Designing a minibinder against a putative addiction module antidote protein

The target is a putative addiction module antidote protein from Piscirickettsiaceae.

Target sequence: MKTKPYNPFDHLLNRDEISEYLTAAIEDDDPTVFITALGHVIRHKGVAATAKESGLNRESLYKFISGKTKPQWNTVSKLTHSMGVKLTASM

Starting binder: GKNSISPEEKAKLYELMVDAVENKGSEEDIEEIWKEIEEIMDKSNLSEEIKKKITNMFKILKGLAKNPKRSPSLLEFPKEEFVDIVLNQ

Predicted complex (target, then binder):
Amino acid sequence: MKTKPYNPFDHLLNRDEISEYLTAAIEDDDPTVFITALGHVIRHKGVAATAKESGLNRESLYKFISGKTKPQWNTVSKLTHSMGVKLTASM
Amino acid sequence: GKNSISPEEKAKLYELMVDAVENKGSEEDIEEIWKEIEEIMDKSNLSEEIKKKITNMFKILKGLAKNPKRSPSLLEFPKEEFVDIVLNQ
Repeated sequence: MKTKPYNPFDHLLNRDEISEYLTAAIEDDDPTVFITALGHVIRHKGVAATAKESGLNRESLYKFISGKTKPQWNTVSKLTHSMGVKLTASM
Repeated sequence: GKNSISPEEKAKLYELMVDAVENKGSEEDIEEIWKEIEEIMDKSNLSEEIKKKITNMFKILKGLAKNPKRSPSLLEFPKEEFVDIVLNQ
């Protein structure tokens, strides 16, 4: 019988859950909160799968997850589009 | 650096995050827990980078708390990263 170390990011996130998570994170005035949450989703889905789905290369995704560079808008746009996330402006 | 927070501070931060995830359902209750976390951080030797990471984890949790119909599994992501960050201090 095989055993694996526990990984808290092994939980499966469906499209509705991804949208819910990112919506919760965008509520804060600080955009780094949303960027952090997006990084969680990328790590959960896997960098390779995310690159394939979004058309971004792995280097760009690793830079994004690191938080050491300011994210480019087109990177954020491609990520959210590929995940099927609909972000609605609220009043 | 090493020993940026005491074992007592680690234990309290852990308890507060667990309480926020497992025992509080309202945004108001979570804000009270945040004030306790913030007080510990302000008195600590934690770097500003680490304080920012902890703050961002809690802000995600706070946003999730605004939707009482949220999927419960979503709380595990900010909780687990918060705990991991704290344990590595």

All structures and binding changes here are computed by a model that assesses predicted interfaces; none is measured.

Round 1. Q: What does p.Phe77Gln, in the binder's fourth helix, do to the starting design? A: Predicted binding is essentially unchanged. The phenylalanine rests against target Phe9, Leu13, Tyr21 and His44. Glutamine keeps the Tyr21 contact and hydrogen-bonds to target His44 and the backbone of His40, so polar bonds may make up for lost hydrophobic packing. The starting binder remains the working design.

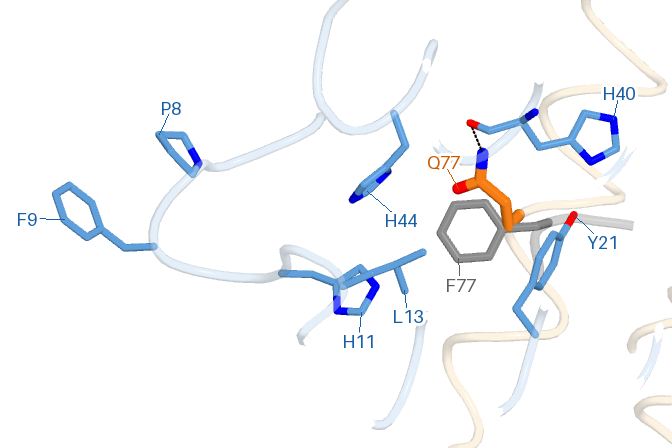
Binder p.Phe77Gln near target Tyr21, His40 and His44, with the old side chain gray, the new one orange and target residues blue. Throughout, dashed lines are the polar contacts of just the one model drawn; a bond that most other predictions lack is treated as absent in the text.

Round 2. Q: How does the binder fare with p.Lys59Tyr/p.Glu80Pro, in helices 3 and 4? A: It is far less likely to bind, by the model. Binder Lys59 ordinarily forms a salt bridge with target Asp28 and touches Val33, while binder Glu80 meets target Pro8. The variant cannot be placed reliably, so its contacts are unknown. Losing the positive charge could be responsible, as could putting proline in a helix.

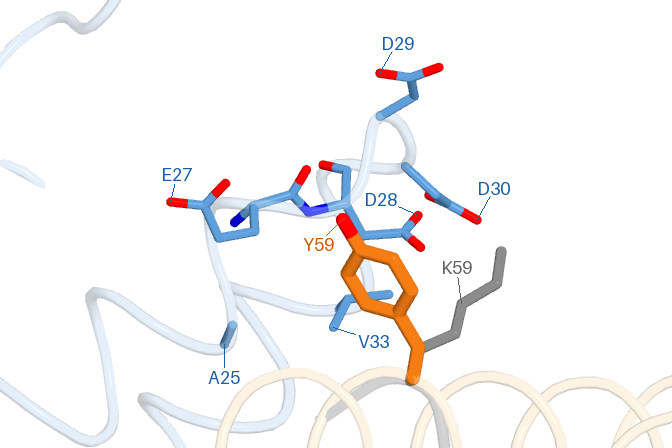
Binder p.Lys59Tyr, overlaid on the earlier pose, near target Asp28 and Val33.

Round 3. Q: Suppose p.Glu81Gln removes a negative charge from helix 4? A: The modelled interaction stays about as strong, and the substitution is not kept. Glutamine still lies against target His40 but gives up the salt bridge to Arg43. Elsewhere, binder Ser73 gains a hydrogen bond to target Glu17. Either the bridge contributes little or the new bond offsets its loss.

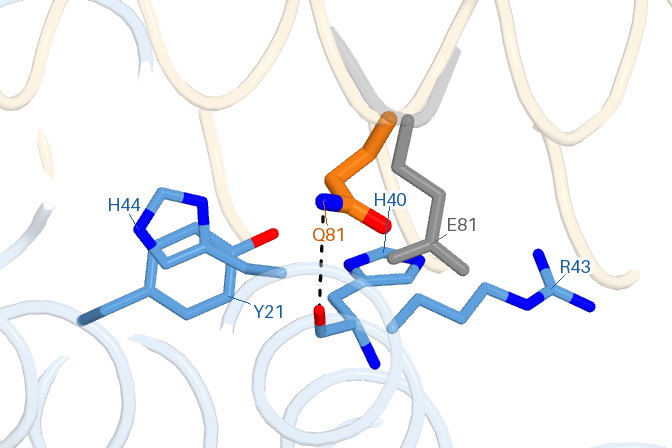
Binder p.Glu81Gln near target His40 and Arg43, with the old binder overlaid on the new pose.

Round 4. Q: What about p.Lys59His, alone in helix 3? A: Predicted binding is greatly reduced, and no dependable pose emerges. Histidine is shorter than lysine and mostly uncharged at neutral pH, making it a poor replacement in the salt bridge to target Asp28. Since nothing else changes, this suggests that binder position 59 needs reach, positive charge or both.

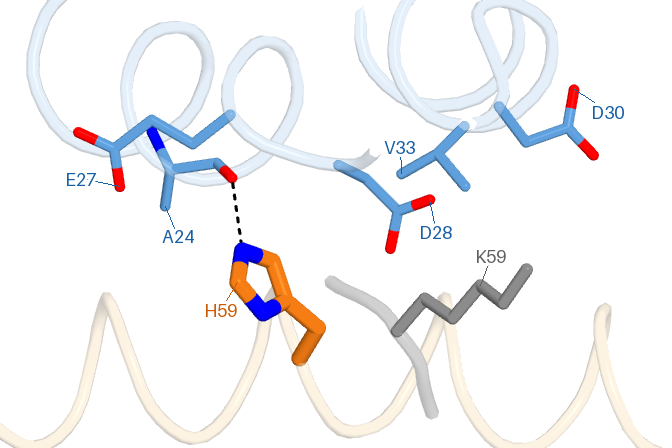
Binder p.Lys59His beside target Asp28, Asp30 and Val33.

Round 5. Q: What follows from p.Gly63Gln/p.Glu76Ser, in helices 3 and 4? A: The modelled interaction gets stronger, and this becomes the working design. Binder Gly63 only grazes target Ala24, whereas glutamine lies against both Ala24 and Glu27. Binder Glu76 has no consistent partner, and serine just brushes target Pro8. Elsewhere, binder Glu80 gains a hydrogen bond to target His40, while binder Met57 and Lys59 lose contact with target His40 and Val33, respectively. Glutamine plausibly fills a gap and steadies the helix, but neither substitution is tested alone.

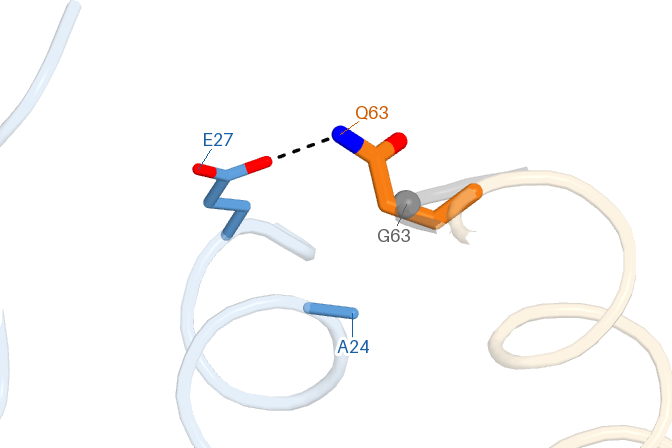
Binder p.Gly63Gln with target Ala24 and Glu27.

Round 6. Q: Where does p.Tyr14His/p.Glu80Lys, in helices 1 and 4, take the design? A: Predicted binding falls sharply, leaving no trustworthy pose. Binder Tyr14 hardly reaches target Pro5, but binder Glu80 in the working design touches target Phe9 and hydrogen-bonds to His40 and His44. Lysine's charged amine cannot accept hydrogen bonds as glutamate does, a possible cause, although the helix 1 change may also matter.

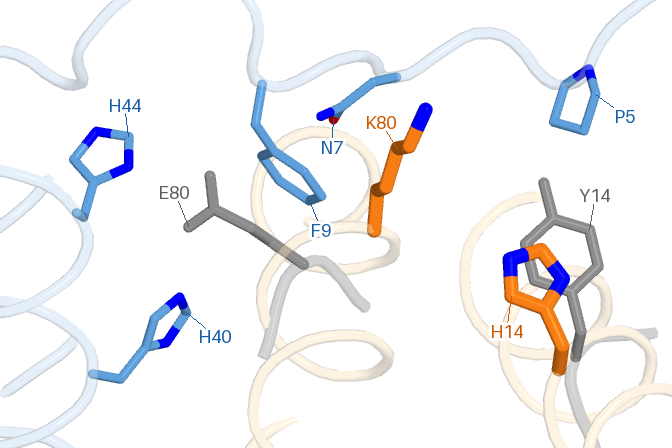
Binder p.Tyr14His/p.Glu80Lys, overlaid on the earlier pose, near target Pro5, His40 and His44.

Round 7. Q: And p.Gln63Asn/p.Leu64Asn/p.Glu80Tyr/p.Glu81Val, across helices 3 and 4? A: By the model, this variant is much less likely to bind, and its placement is uncertain. The substitutions shorten binder Gln63, make Leu64 polar where it meets target Tyr21 and Ala24, and remove the acids that engage target His40, His44 and Arg43. Any of these could contribute.

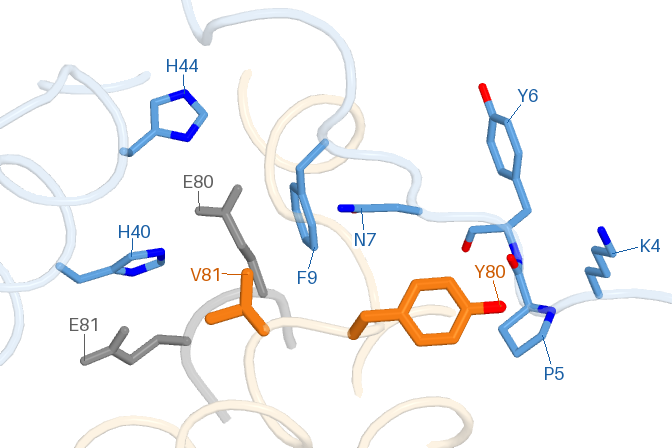
Binder p.Glu80Tyr/p.Glu81Val, overlaid on the earlier pose, near target Phe9, His40 and His44.

Round 8. Q: What comes of p.Lys53Leu/p.Leu74Met/p.Phe77Gly/p.Glu81Tyr, in the same helices? A: The modelled interaction gets weaker. Binder Leu53 touches target Thr36 in place of lysine's hydrogen bond to the Ser66 backbone. Binder Met74 meets target Glu17 and Glu20 but leaves Tyr21. Glycine trades the phenylalanine's packing for a backbone hydrogen bond to target His40, and tyrosine touches target Arg43 without a salt bridge. Binder Glu80 also loses its bond to target His44. Poorer cover of target Tyr21 is one plausible cost among several.

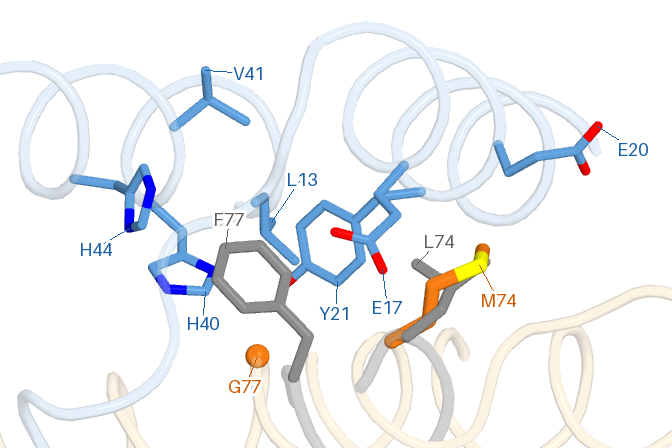
Binder p.Leu74Met/p.Phe77Gly with target Glu17, Glu20, Tyr21 and His40.

Round 9. Q: How does p.Glu80Gln, in helix 4, compare with the working design? A: Predicted binding is reduced. Glutamate touches target Phe9 and bonds to His40 and His44, whereas the similarly sized glutamine finds no lasting partner. Binder Pro78 also loses target Tyr21, though binder Lys59 regains target Val33. In this setting, the charge seems to help hold the histidines.

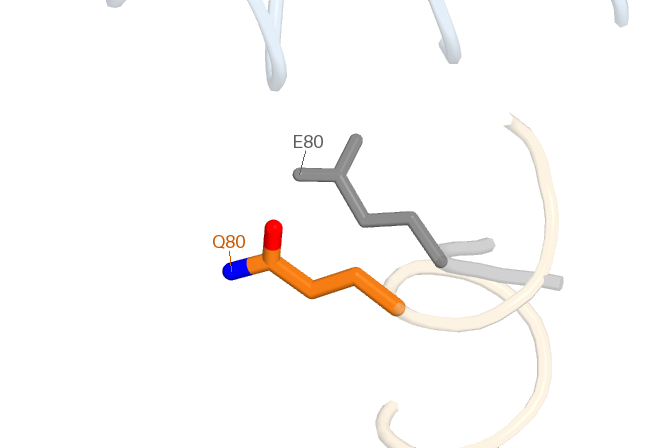
Binder p.Glu80Gln, with the old binder overlaid on the new pose and no target residue close enough to draw.

Round 10. Q: What if helix 3 carries p.Asn56Asp/p.Met57Lys? A: The modelled interaction gets far weaker. Binder Asn56 hydrogen-bonds to target Thr36 and to both the side chain and backbone of Thr32. Aspartate retains the Thr36 bond, but lacks the amide donor and brings negative charge close to target Asp30, which probably repels it. Binder residue 57 shifts from target Thr36 to His40. Binder Lys52 gains a bond to target Thr32, while binder Glu80 loses its bonds to the target histidines.

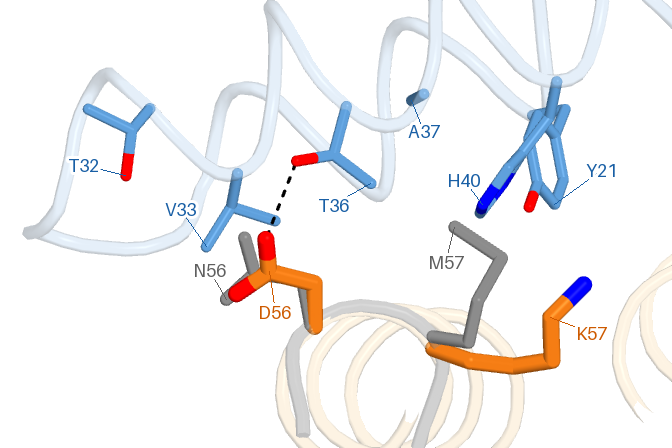
Binder p.Asn56Asp/p.Met57Lys with target Thr32, Thr36 and His40.

Round 11. Q: Consider p.Lys59Arg/p.Ile60Tyr/p.Leu64Ile/p.Arg70Ser, in helix 3 and the following loop: what happens? A: Binding becomes far less likely, by the model, with no reliable pose to inspect. Binder Ile60 normally nestles among target Tyr21, Ala25, Val33 and Ala37, where tyrosine may be too large. Serine cannot keep binder Arg70's salt bridge to target Glu20, and the other substitutions reshape side chains facing target Asp28, Tyr21 and Ala24. Their effects cannot be separated.

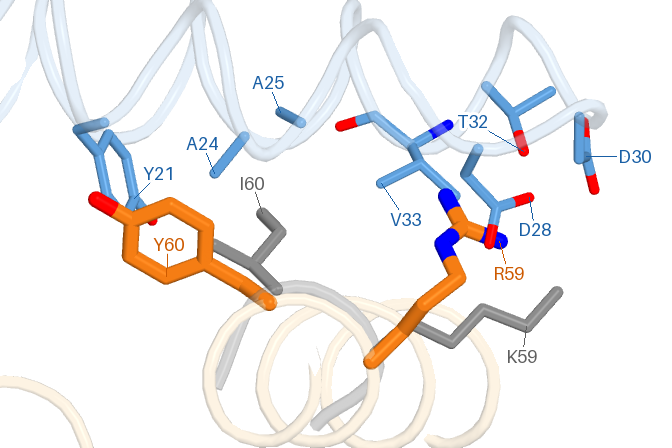
Binder p.Lys59Arg/p.Ile60Tyr, overlaid on the earlier pose, near target Tyr21, Asp28 and Val33.

Round 12. Q: What does p.Met57Thr do in helix 3? A: Predicted binding is improved, and the substitution joins the working design. Methionine leans on target Thr36; the smaller threonine sits against target His40 and hydrogen-bonds to it. Binder Lys59 recovers target Val33, while binder Glu80 releases target His40 and His44. The hydroxyl appears to take over as a partner for His40.

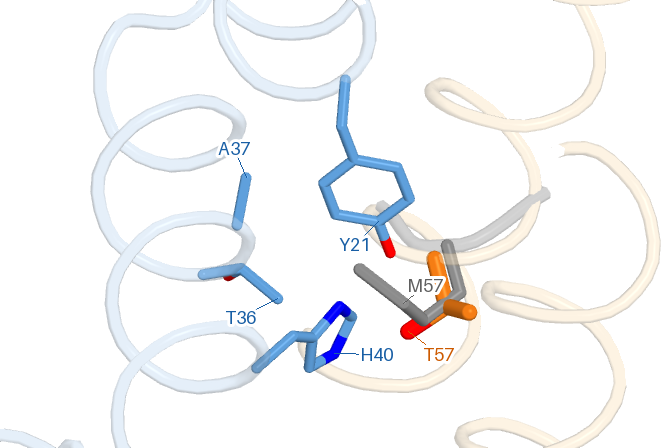
Binder p.Met57Thr beside target Thr36 and His40.

Round 13. Q: How about p.Lys59Glu/p.Leu74Arg/p.Phe77Tyr/p.Glu80Asp, in helices 3 and 4? A: The modelled interaction weakens greatly. Binder Glu59 faces target Asp28 with a like charge in place of a salt bridge. Binder Leu74's contacts with target Leu13, Glu17, Glu20 and Tyr21 dwindle to arginine's glancing touch on Glu17. Binder Tyr77 swaps target Leu13 for Val41, and binder residue 80 stays marginal. Repulsion and lost packing are both likely contributors.

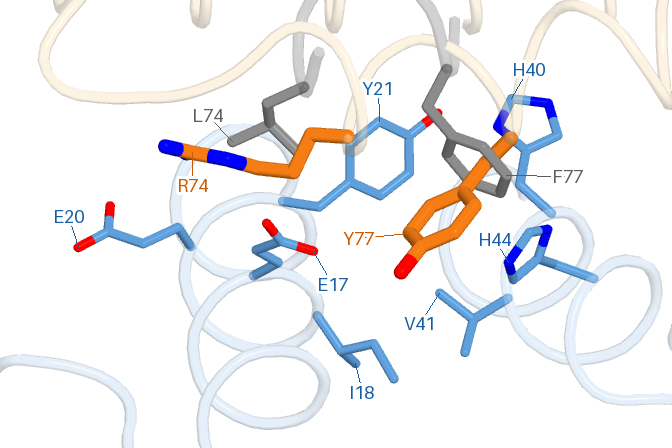
Binder p.Leu74Arg/p.Phe77Tyr with target Glu17, Tyr21, Val41 and His44.

Round 14. Q: What does p.Glu80Gln do in helix 4 of the present working design? A: Predicted binding is about the same, so glutamate stays. It now only skims target Phe9, and glutamine makes no persistent contact. Unlike in round 9, there are no histidine bonds to lose, which probably explains why the same substitution has a different result.

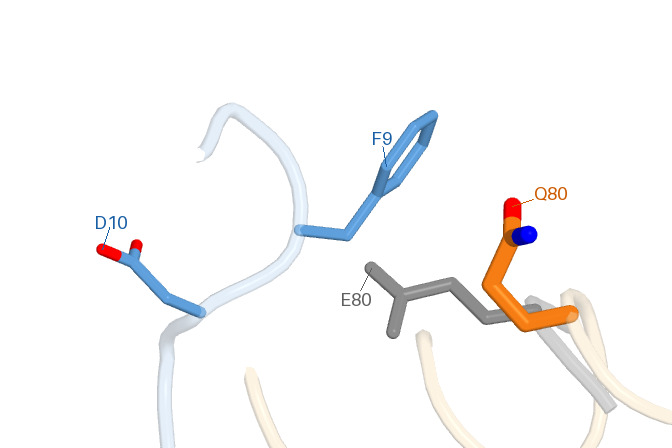
Binder p.Glu80Gln near target Phe9 and Asp10.

Round 15. Q: What is the effect of p.Asn56Gln/p.Leu64Ile/p.Arg70Val/p.Pro78Arg, spanning helix 3, the loop and helix 4? A: Predicted binding drops steeply, and the model settles on no clear arrangement. Glutamine may be too long to reproduce binder Asn56's bonds to target Thr32 and Thr36. Replacing binder Leu64 and Pro78 could also disturb packing around target Tyr21, while binder Arg70 has only a faint contact with target Glu20 to lose.

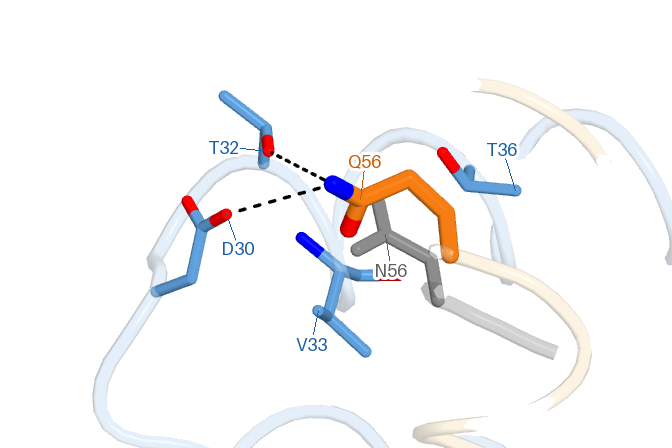
Binder p.Asn56Gln with target Thr32, Val33 and Thr36.

Round 16. Q: Suppose helix 3 and the loop take p.Lys52Arg/p.Arg70Glu? A: The variant is far less likely to bind, by the model, and its pose is unresolved. Arginine keeps the charge of binder Lys52 but may fit its salt bridge with target Asp30 less well. Binder Glu70 could be repelled by target Glu20. The contacts do not settle which matters.

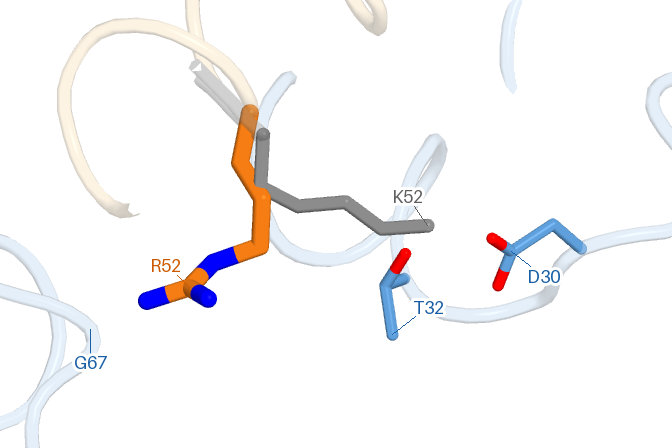
Binder p.Lys52Arg, overlaid on the earlier pose, near target Asp30 and Thr32.

Round 17. Q: What results from p.Lys59Arg/p.Asn67Arg/p.Leu74Ile/p.Glu80Gln, across helix 3, the loop and helix 4? A: The modelled interaction gets stronger, and all four substitutions are kept. Binder Arg59 preserves the salt bridge to target Asp28, and binder Arg67 exchanges asparagine's hydrogen bond to target Glu20 for a salt bridge with Glu27. Binder Ile74 retains target Glu17 and Glu20 but not Leu13 or Tyr21, and binder Gln80 remains peripheral. Elsewhere, binder Gln63 gains packing and a hydrogen bond with target Asp28, binder Ile60 loses target Ala25, and binder Ser71 and Ser73 lose bonds to target Glu17. Better pairing with the acidic patch may explain the gain, though no substitution is isolated.

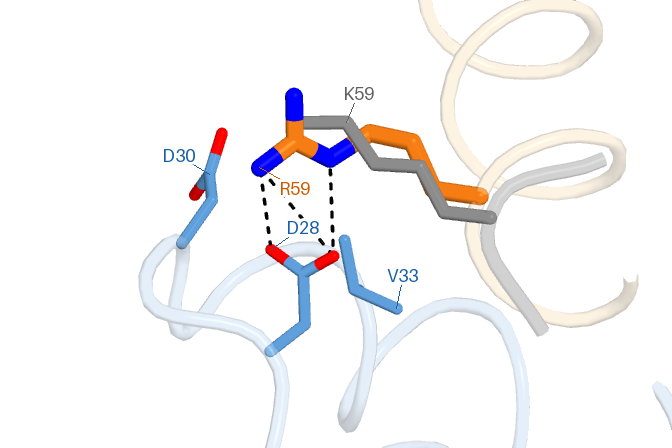
Binder p.Lys59Arg beside target Asp28, Asp30 and Val33.

The round 17 design is the best overall, with a confidently modelled interface and predicted binding far above that of the start.

Final binder: GKNSISPEEKAKLYELMVDAVENKGSEEDIEEIWKEIEEIMDKSNLSEEIKKKITNTFRILKQLAKRPKRSPSILSFPKQEFVDIVLNQ

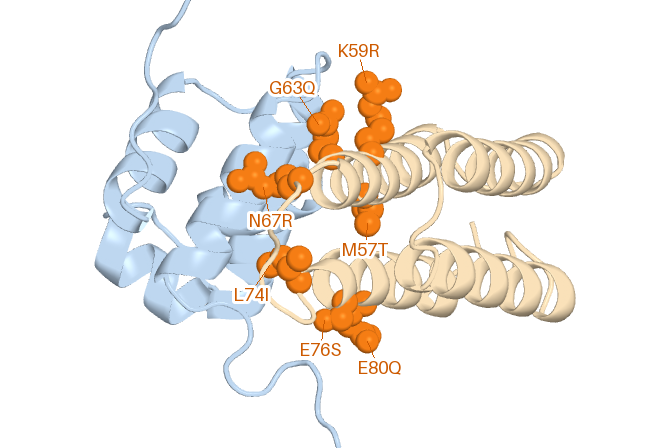
The final complex, with the target pale blue, the binder pale orange and side chains that differ from the start as orange spheres.

What, then, does this target want? The predictions favor positive side chains facing its acidic Glu27, Asp28 and Asp30, supplied by binder Arg67, Arg59 and Lys52. The evidence is clearest at binder position 59, where the favored designs carry lysine or arginine. They also favor neutral hydrogen-bonding groups: binder Asn56 at target Thr32 and Thr36, binder Thr57 at target His40, and binder Gln63 at target Asp28.

Hydrophobic binder Ile60, Leu64, Phe77 and Pro78 surround target Tyr21, although glutamine can stand in at position 77 in the starting design. Binder Glu81 and Asp84 pair with target Arg43, but the charge at 81 appears dispensable, and that at 80 seems useful only while it engages the target histidines. The predictions argue against histidine at binder position 59 and, less certainly because these changes come in combinations, against acids near the target's acidic patch, a bulky ring at 60, a polar group at 64, arginine at 74 and glycine at 77.